The target is a cytosolic protein from Streptococcus, possibly a single domain of it.

Target sequence: MVTGLDDAGRQGIDGVYYNPNGHPPYIISEAKYDTSRLKKTADGRQMSEKWIDRRLERAIDKNHARSIRKSLFSADGNVQSHLFNIKKNGDIIVNQLDDMAKKMK

Starting minibinder sequence: MSEKLKKYLEKLKKLIEKLKKIFKKKSKKKKDYADVEIISEDSRKLTLKIGKNIIKFDITKNQSEKKIGQLRYFLKLKIIYPDTIFIFFGN

Predicted starting complex, target first:
């Protein structure tokens, strides 16, 4: 009975994408397959600003982490958080998340 | 058993070949212009290297469909924004 090992709330950031000419230049991503949902954790909801901030330096080098933190602090739009919902048929639905990891719109 | 895993592995390898083609068509002057390489493979795991990133697929677990989806999304981003790189690909 070791179900906590697969708990999405214990996992780190799924992906960080960078495009120096992009708008935004940084995308932080979480992928969910089928019916999986974002989980609440001790650091807030998965993909929330606090949850991301606690995990940046484990995922990426400090120069990129510093740039992302500066953007999150100033809310300048240079970092977006995206949720990728991967359906069983292979379709991918992408939603942007706000700082509380709620779907925007 | 083995047939399901074989089909999944073939799907993954086809996606990896598409990634290889995209990285070869990038501007050669980018410092993140790196090869896509399968660096190990056994009956349960495939390990992929993309630049400095190491991605491990557990072929026997449902979570590998998640990672395939992430790679497909990265492929779409790379087509639209050729200068896009990933700097981290987790779990």
């Amino acid at each position: 009975m070791v179900t906590g090992l697969d708990d999405a709330g214990r996992q780190g950031i799924d992906g960080v994408y960078y495009n120096p000419n992009g708008h935004p230049p940084y995308i932080i991503s979480e992928a969910k397959y089928d019916t999986s949902r974002l989980k609440k954790t001790a650091d807030g909801r998965q993909m929330s600003e606090k949850w991301i901030d606690r995990r940046l330096e484990r995922a990426i080098d400090k120069n990129h982490a510093r740039s992302i933190r500066k953007s999150l602090f100033s809310a300048d739009g240079n970092v977006q958080s995206h949720l990728f919902n991967i359906k069983k048929n292979g379709d991918i639905i992408v939603n942007q998340l706000d700082d509380m990891a709620k779907k925007m719109k | 058993m083995s047939e399901k895993l074989k089909k999944y592995l073939e799907k993954l390898k086809k996606l990896i070949e598409k990634l290889k083609k995209i990285f070869k068509k990038k501007s050669k002057k980018k410092k993140d212009y790196a090869d896509v390489e399968i660096i190990s493979e056994d009956s349960r795991k495939l390990t992929l290297k993309i630049g400095k990133n190491i991605i491990k697929f557990d072929i026997t677990k449902n979570q590998s469909e998640k990672k395939i989806g992430q790679l497909r999304y990265f492929l779409k981003l790379k087509i639209i924004y050729p200068d896009t790189i990933f700097i981290f690909f987790g779990n």

Every structure and every effect on binding described here comes from computation, not from experiment.

The first design changes binder Ile87 to Met and Phe88 to Ser. Both original residues pair their backbones with target Val16 and pack around target Ile60. Which binds more strongly, this design or the start, our baseline?

The baseline is predicted to, and it stays. The mutant has no reliable pose, so lost hydrophobic packing is only a guess, and neither mutation can be blamed alone.

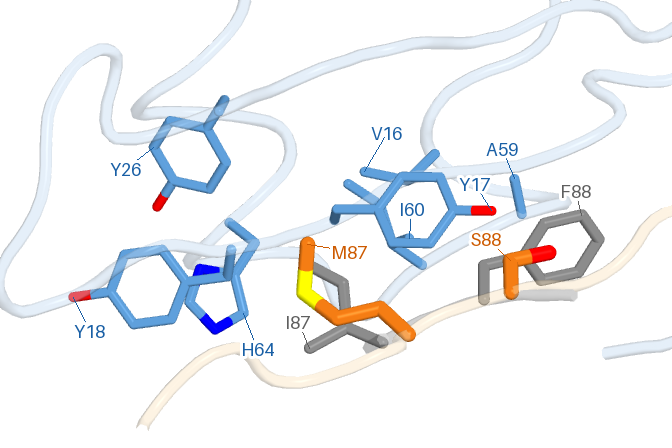
Ile87 to Met and Phe88 to Ser near target Val16 and Ile60, with old side chains gray, new ones orange and target residues blue. Throughout, dashed lines are the polar contacts of just the one model drawn; only those that persist from model to model count as bonds in the text.

Now take Phe74 to Val, Tyr81 to Phe and Ile85 to Asn. The originals respectively rest on target Tyr17, graze target Asn19 and pair with target Tyr18. Tighter, looser or the same?

Looser, by prediction, so the baseline holds. No dependable pose emerges to explain why, though valine may cover target Tyr17 less well than a ring does.

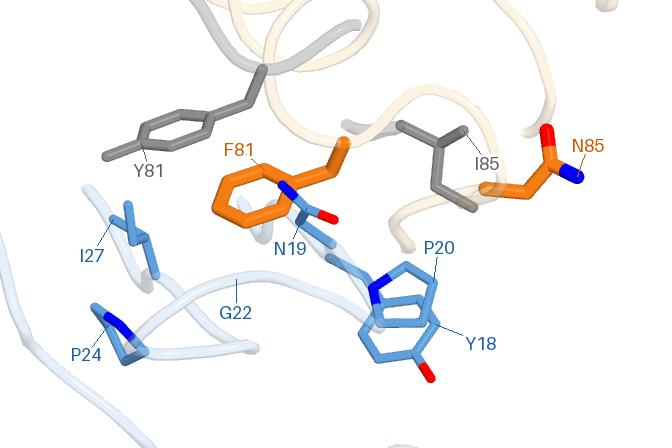
Ile85 to Asn and Tyr81 to Phe, overlaid on the earlier pose near target Tyr18 and Asn19.

Asn62, on the binder's second helix, lies against target Tyr33. Would Asn62 to Tyr disrupt binding?

Yes, predicted binding suffers badly, and the mutation is dropped. The binder cannot be placed with confidence; perhaps a large ring does not fit here.

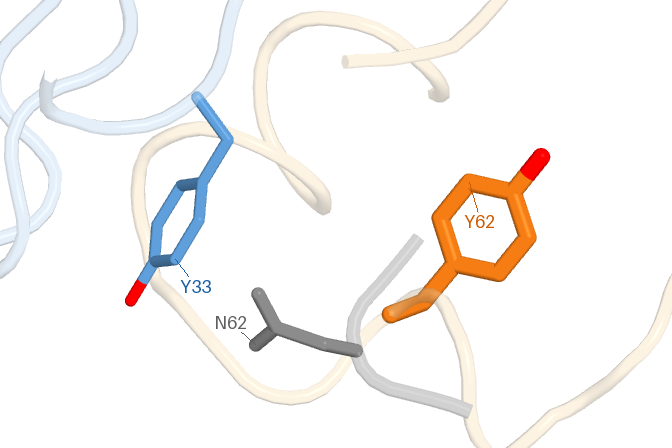
Asn62 to Tyr, overlaid on the earlier pose beside target Tyr33.

Thr84, in a binder loop, hydrogen-bonds to target Asn19. Does Thr84 to Ile favor or disfavor complex formation?

The prediction favors it, and this becomes the baseline. Isoleucine gives up the hydrogen bond but packs against target Tyr17 and Asn19, suggesting that this spot prefers a nonpolar partner. Nearby, binder Leu77 reaches target Ile27, and binder Tyr73 gains a hydrogen bond to target His82.

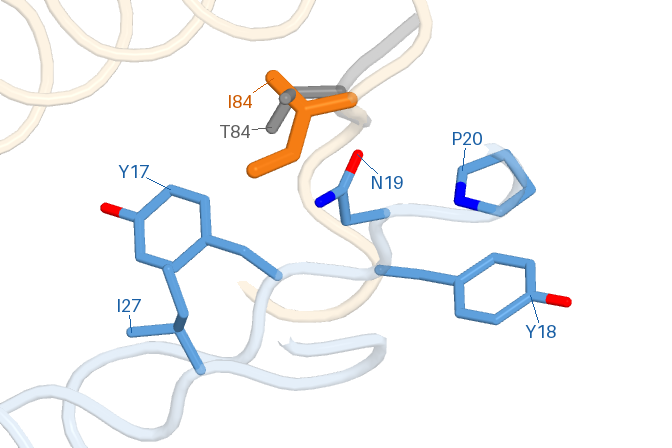
Thr84 to Ile beside target Tyr17 and Asn19.

Phe88, on the binder's last strand, now touches target Val16 and Ala59. How does Phe88 to Gln rank against the baseline?

They look equivalent in predicted binding, so phenylalanine stays. Glutamine keeps the backbone pairing with target Val16 and hydrogen-bonds to the backbone of target Ile13, which may offset losing the ring.

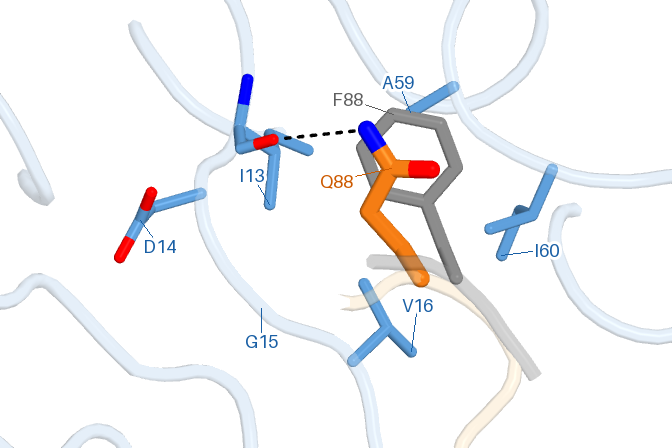
Phe88 to Gln near target Ile13, Val16 and Ala59.

On the second helix, binder Glu65 touches target Tyr33, binder Lys66 forms a salt bridge with target Asp14, and binder Tyr73 meets target Tyr17, His82, Phe84 and Val94. What is your verdict on Glu65 to Gly, Lys66 to Thr and Tyr73 to Glu?

Predicted binding is far looser, and the baseline stands. Threonine finds target Ala31, Tyr33 and Ile86 but loses the salt bridge, glycine hardly touches anything, and glutamate retains only target Phe84. A charge in that hydrophobic patch is probably costly, and glycine may weaken the helix, but their effects cannot be separated.

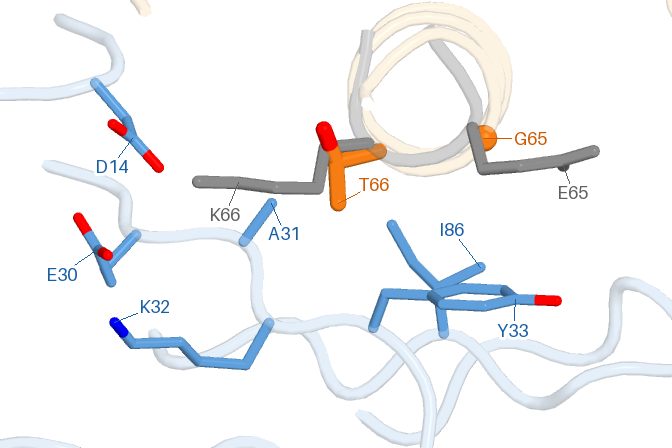
Lys66 to Thr and Glu65 to Gly near target Asp14, Ala31 and Tyr33.

Binder Arg72 hydrogen-bonds to the backbone of target Gly90 and leans on target Ile92. Would Arg72 to Leu disrupt binding?

No, modelled binding looks undisturbed, and the baseline is unchanged. Leucine still touches target Ile92, while binder Tyr8 gains contacts with target Ile86, Lys87 and Gly90, possibly repaying the lost bond.

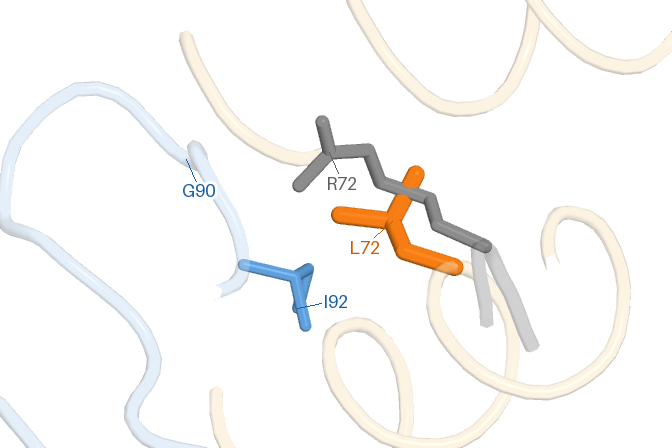
Arg72 to Leu beside target Gly90 and Ile92.

Binder Gln70 hydrogen-bonds to the backbone of target Asp14 and, like binder Tyr73, covers target Phe84. Is complex formation favored by Gln70 to Lys with Tyr73 to Ile?

It is strongly disfavored in the prediction, and neither is kept. There is no trustworthy pose, but isoleucine lacks tyrosine's reach and its hydroxyl, a plausible contributor.

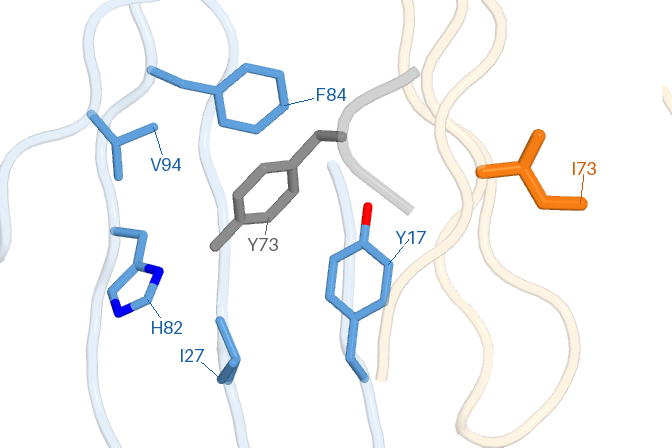
Tyr73 to Ile, overlaid on the earlier pose among target Tyr17, His82 and Phe84.

Consider Tyr8 to Arg, Gly69 to Lys and Ile84 to Asn. The tyrosine has no steady contact, the glycine skims target Phe84, Ile86 and Ile92, and the isoleucine covers target Tyr17 and Asn19. Which binds more strongly, mutant or baseline?

The baseline, by a wide predicted margin, so it stays. The mutant finds no convincing pose. Lysine may crowd a tight hydrophobic spot, and asparagine may undo the loop's packing.

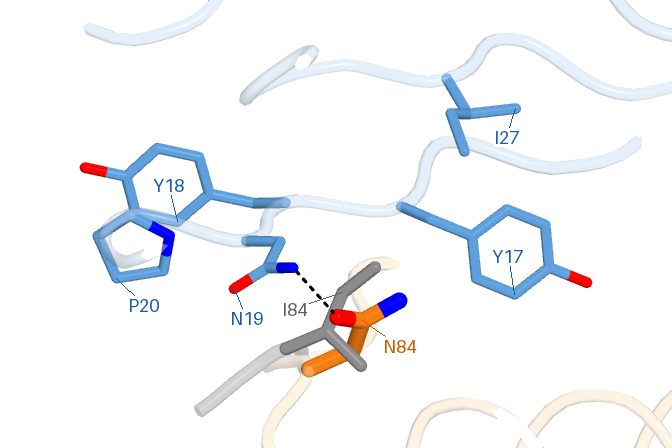
Ile84 to Asn near target Tyr17 and Asn19.

Binder Asn62 touches target Tyr33, while binder Ile85 and Ile87 pair with target Tyr18 and Val16. With Asn62 to Trp, Ile85 to Glu and Ile87 to Phe, is binding tighter, looser or the same?

Much looser, as computed, and the design is discarded. The strand pairing survives, but tryptophan reaches target Leu5 and Asp6 and the pose shifts. Binder Phe74 loses target Tyr17, and binder Leu77 loses target Ile27. Bulk at position 62 is again a suspect, though not isolated here.

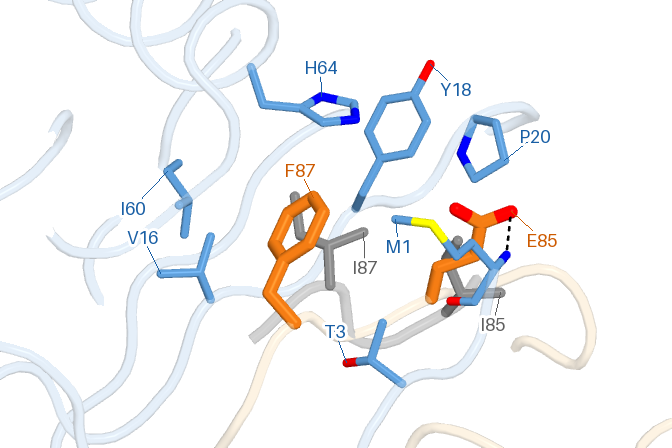
Ile87 to Phe and Ile85 to Glu near target Val16, Tyr18 and His64.

Recall that binder Gln70 bonds to the backbone of target Asp14, and binder Ile85 lies on target Tyr18. Would Gln70 to Lys with Ile85 to Gln disrupt binding?

No, the prediction hardly moves, and the baseline remains. The new lysine forms a salt bridge with target Asp14 as binder Lys66 loses its own, perhaps an even trade, and glutamine preserves the strand pairing. This points to Tyr73 to Ile as the likelier culprit in the earlier pair.

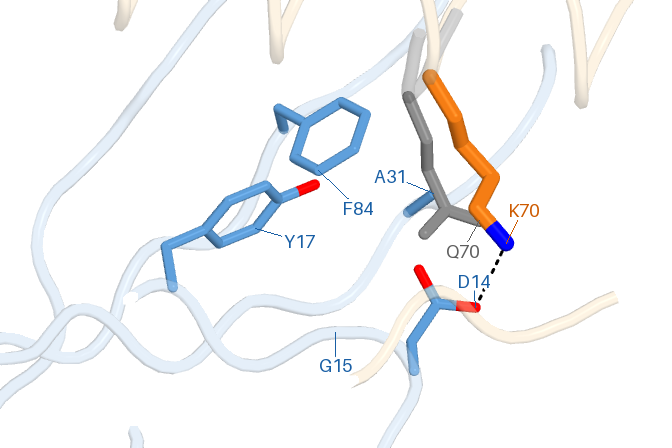
Gln70 to Lys near target Asp14, Ala31 and Phe84.

Now combine Gln70 to Lys, Arg72 to Leu and Ile85 to Gln, replacing residues that bond to the target backbone at Asp14, Gly90 and Tyr18. Is complex formation favored or disfavored?

Favored, by prediction, and all three enter the baseline. Lysine bridges to target Asp14, leucine rests on target Gly90, and the binder's first helix engages, with Lys4, Lys7 and Tyr8 touching target Lys88, Asn89 and Tyr33. That broader footprint may explain why mutations that looked neutral in separate designs help together.

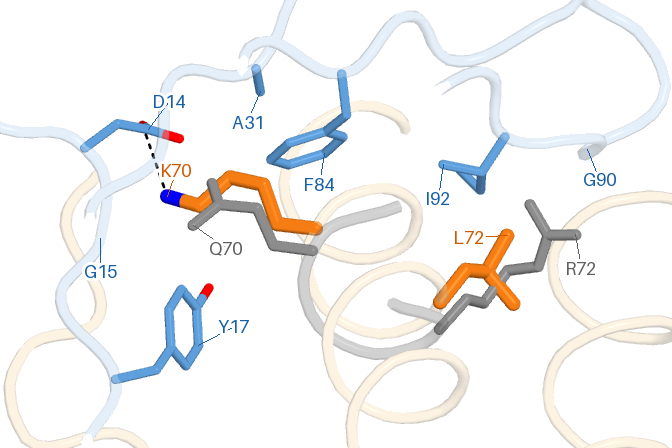
Gln70 to Lys and Arg72 to Leu near target Asp14, Gly90 and Ile92.

Binder Lys66 now only brushes target Ala31 and Ile86, while binder Asp83, in the loop, hydrogen-bonds to target Asn21. How does Lys66 to Trp with Asp83 to Asn rank against the baseline?

The mutant is predicted to bind more strongly and becomes the baseline. Tryptophan spreads over target Ala31, Lys32, Tyr33 and Ile86, whereas asparagine keeps only target Pro20. The broad ring plausibly fills an underused surface, although this design cannot divide the credit.

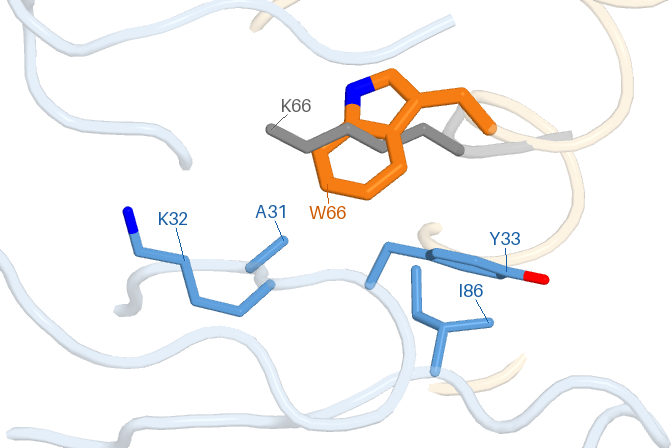
Lys66 to Trp among target Ala31, Lys32, Tyr33 and Ile86.

Lys26 sits in a binder loop with no lasting target contact. Your verdict on Lys26 to Ile?

The same predicted binding, so lysine stays. Isoleucine makes no steady contact either, presumably being too distant to matter.

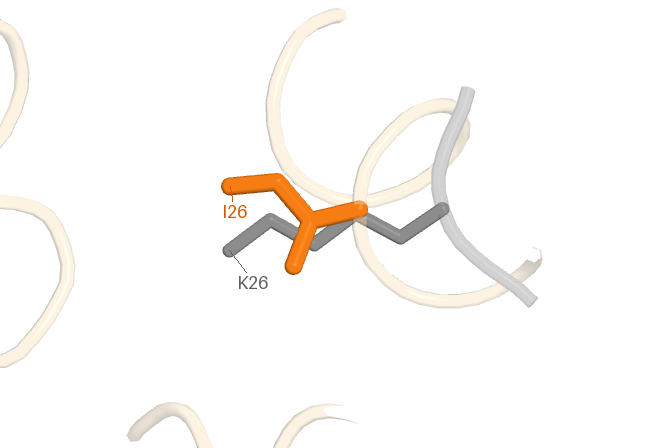
Lys26 to Ile, with no target residue close enough to draw.

Leu77, on the binder's second helix, nestles against target Tyr17 and Ile27. Would Leu77 to Ala disrupt binding?

Yes, predicted binding weakens, and leucine is retained. Both contacts vanish, and binder Ile84 loses target Asn19. Alanine is apparently too short to fill this hydrophobic space.

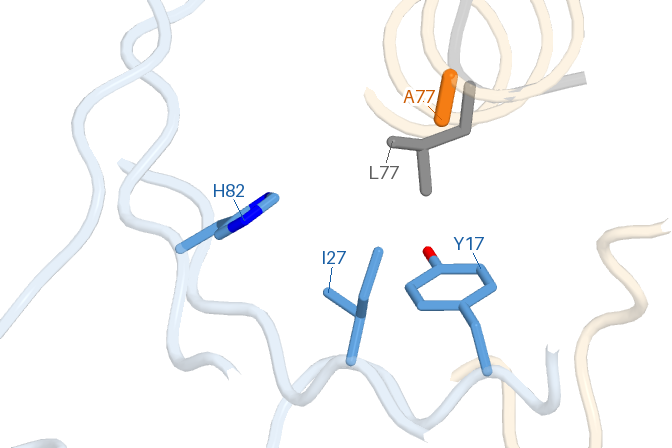
Leu77 to Ala near target Tyr17 and Ile27.

Further along that helix, Ile80 has no consistent target contact. Does Ile80 to Leu favor or disfavor the complex?

Neither, as computed, and the baseline holds. Leucine is chemically similar and likewise stays off the target.

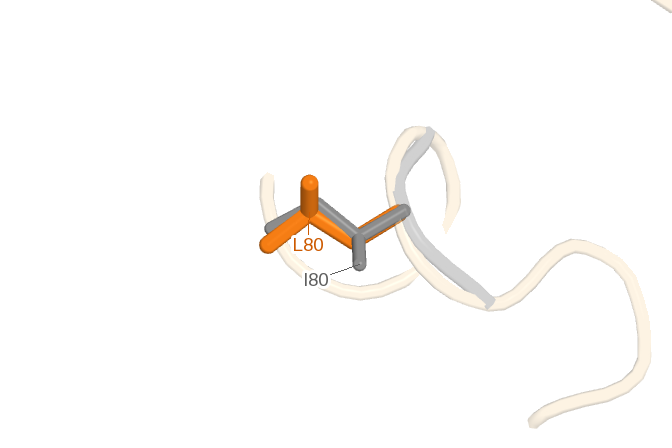
Ile80 to Leu, with no target residue in drawing range.

Binder Lys76 lies against target Ile92. Which binds more strongly, the baseline or Lys76 to Gln?

They are predicted to be about equal, so lysine remains. Glutamine keeps the contact, suggesting that it depends on the side chain's carbons more than its charge.

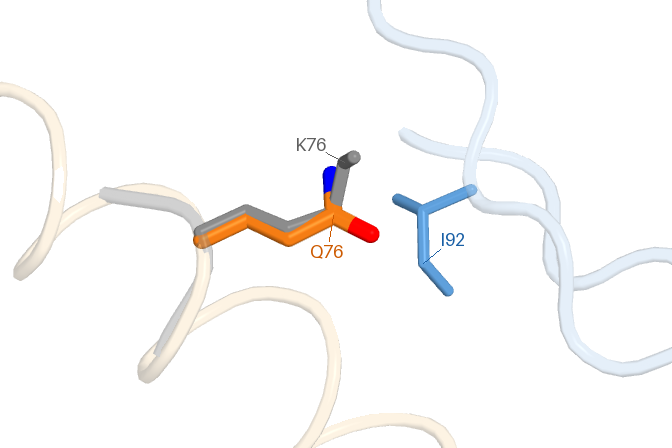
Lys76 to Gln beside target Ile92.

Ile39, on the binder's first strand, makes no stable target contact. Is binding tighter, looser or the same with Ile39 to Leu?

The same, by prediction, and the mutation is not kept. Leucine gains no contact, as expected of a mild swap away from the interface.

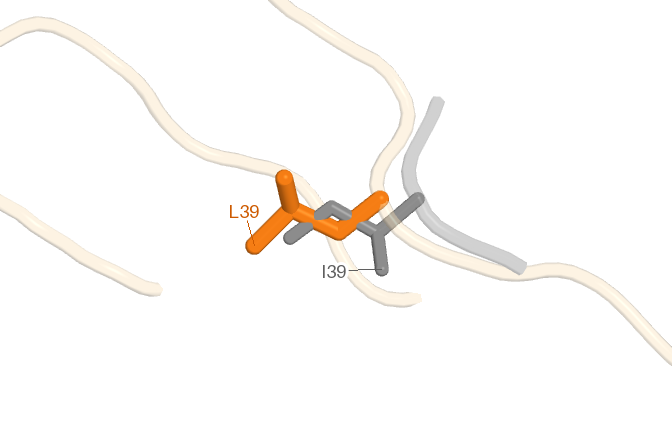
Ile39 to Leu, with no target residue near enough to show.

Binder Arg44, in a loop, has no steady target partner, while binder Trp66 covers target Ala31, Lys32, Tyr33 and Ile86. Would Arg44 to Leu with Trp66 to Lys disrupt binding?

Yes, computed binding is weaker, and the baseline stands. Leucine makes no steady contact, and lysine retains only target Ala31. Since binder Asn83 is still present, this supports tryptophan as the source of the earlier gain, though an effect at position 44 cannot be excluded.

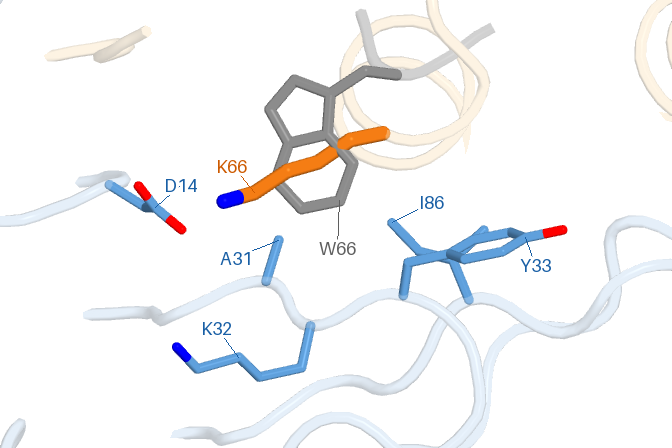
Trp66 to Lys near target Ala31, Tyr33 and Ile86.

The best design therefore carries Lys66 to Trp, Gln70 to Lys, Arg72 to Leu, Asp83 to Asn, Thr84 to Ile and Ile85 to Gln. Its interface is modelled with confidence, and its predicted binding is far better than the start's.

Final sequence: MSEKLKKYLEKLKKLIEKLKKIFKKKSKKKKDYADVEIISEDSRKLTLKIGKNIIKFDITKNQSEWKIGKLLYFLKLKIIYPNIQFIFFGN

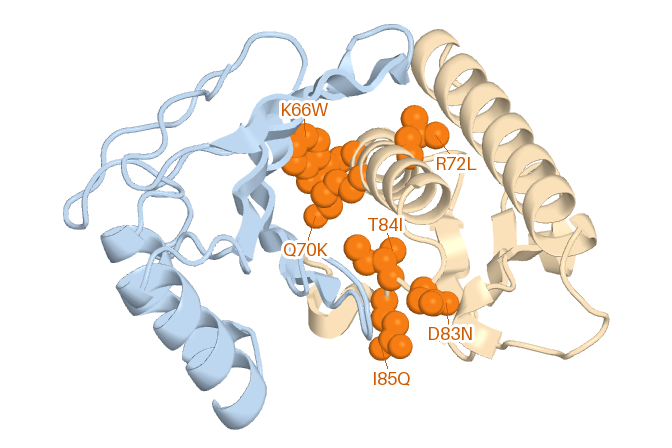
The whole final complex, with the target pale blue, the binder pale orange and side chains that differ from the start as orange spheres.

So what does this target want? The predictions favor a binder strand whose residues 85, 87 and 88 pair with the backbone of target Tyr18 and Val16. Glutamine is tolerated at 85 and 88, while binder Ile87 packs against target Ile60 and His64.

Alongside it, they favor a largely hydrophobic binder face: tryptophan at 66 for the surface around target Tyr33, tyrosine at 73 for target His82 and Phe84, and leucine at 77 and isoleucine at 84 around target Tyr17. Binder Lys70, Leu72 and Gln85 help as a set, accompanied by contacts from the first helix.

They disfavor a large ring at binder position 62 and a shortened side chain at 77. Combined mutations also caution against replacing binder Tyr73 or enlarging binder Gly69. Single swaps away from the interface leave predicted binding essentially unchanged.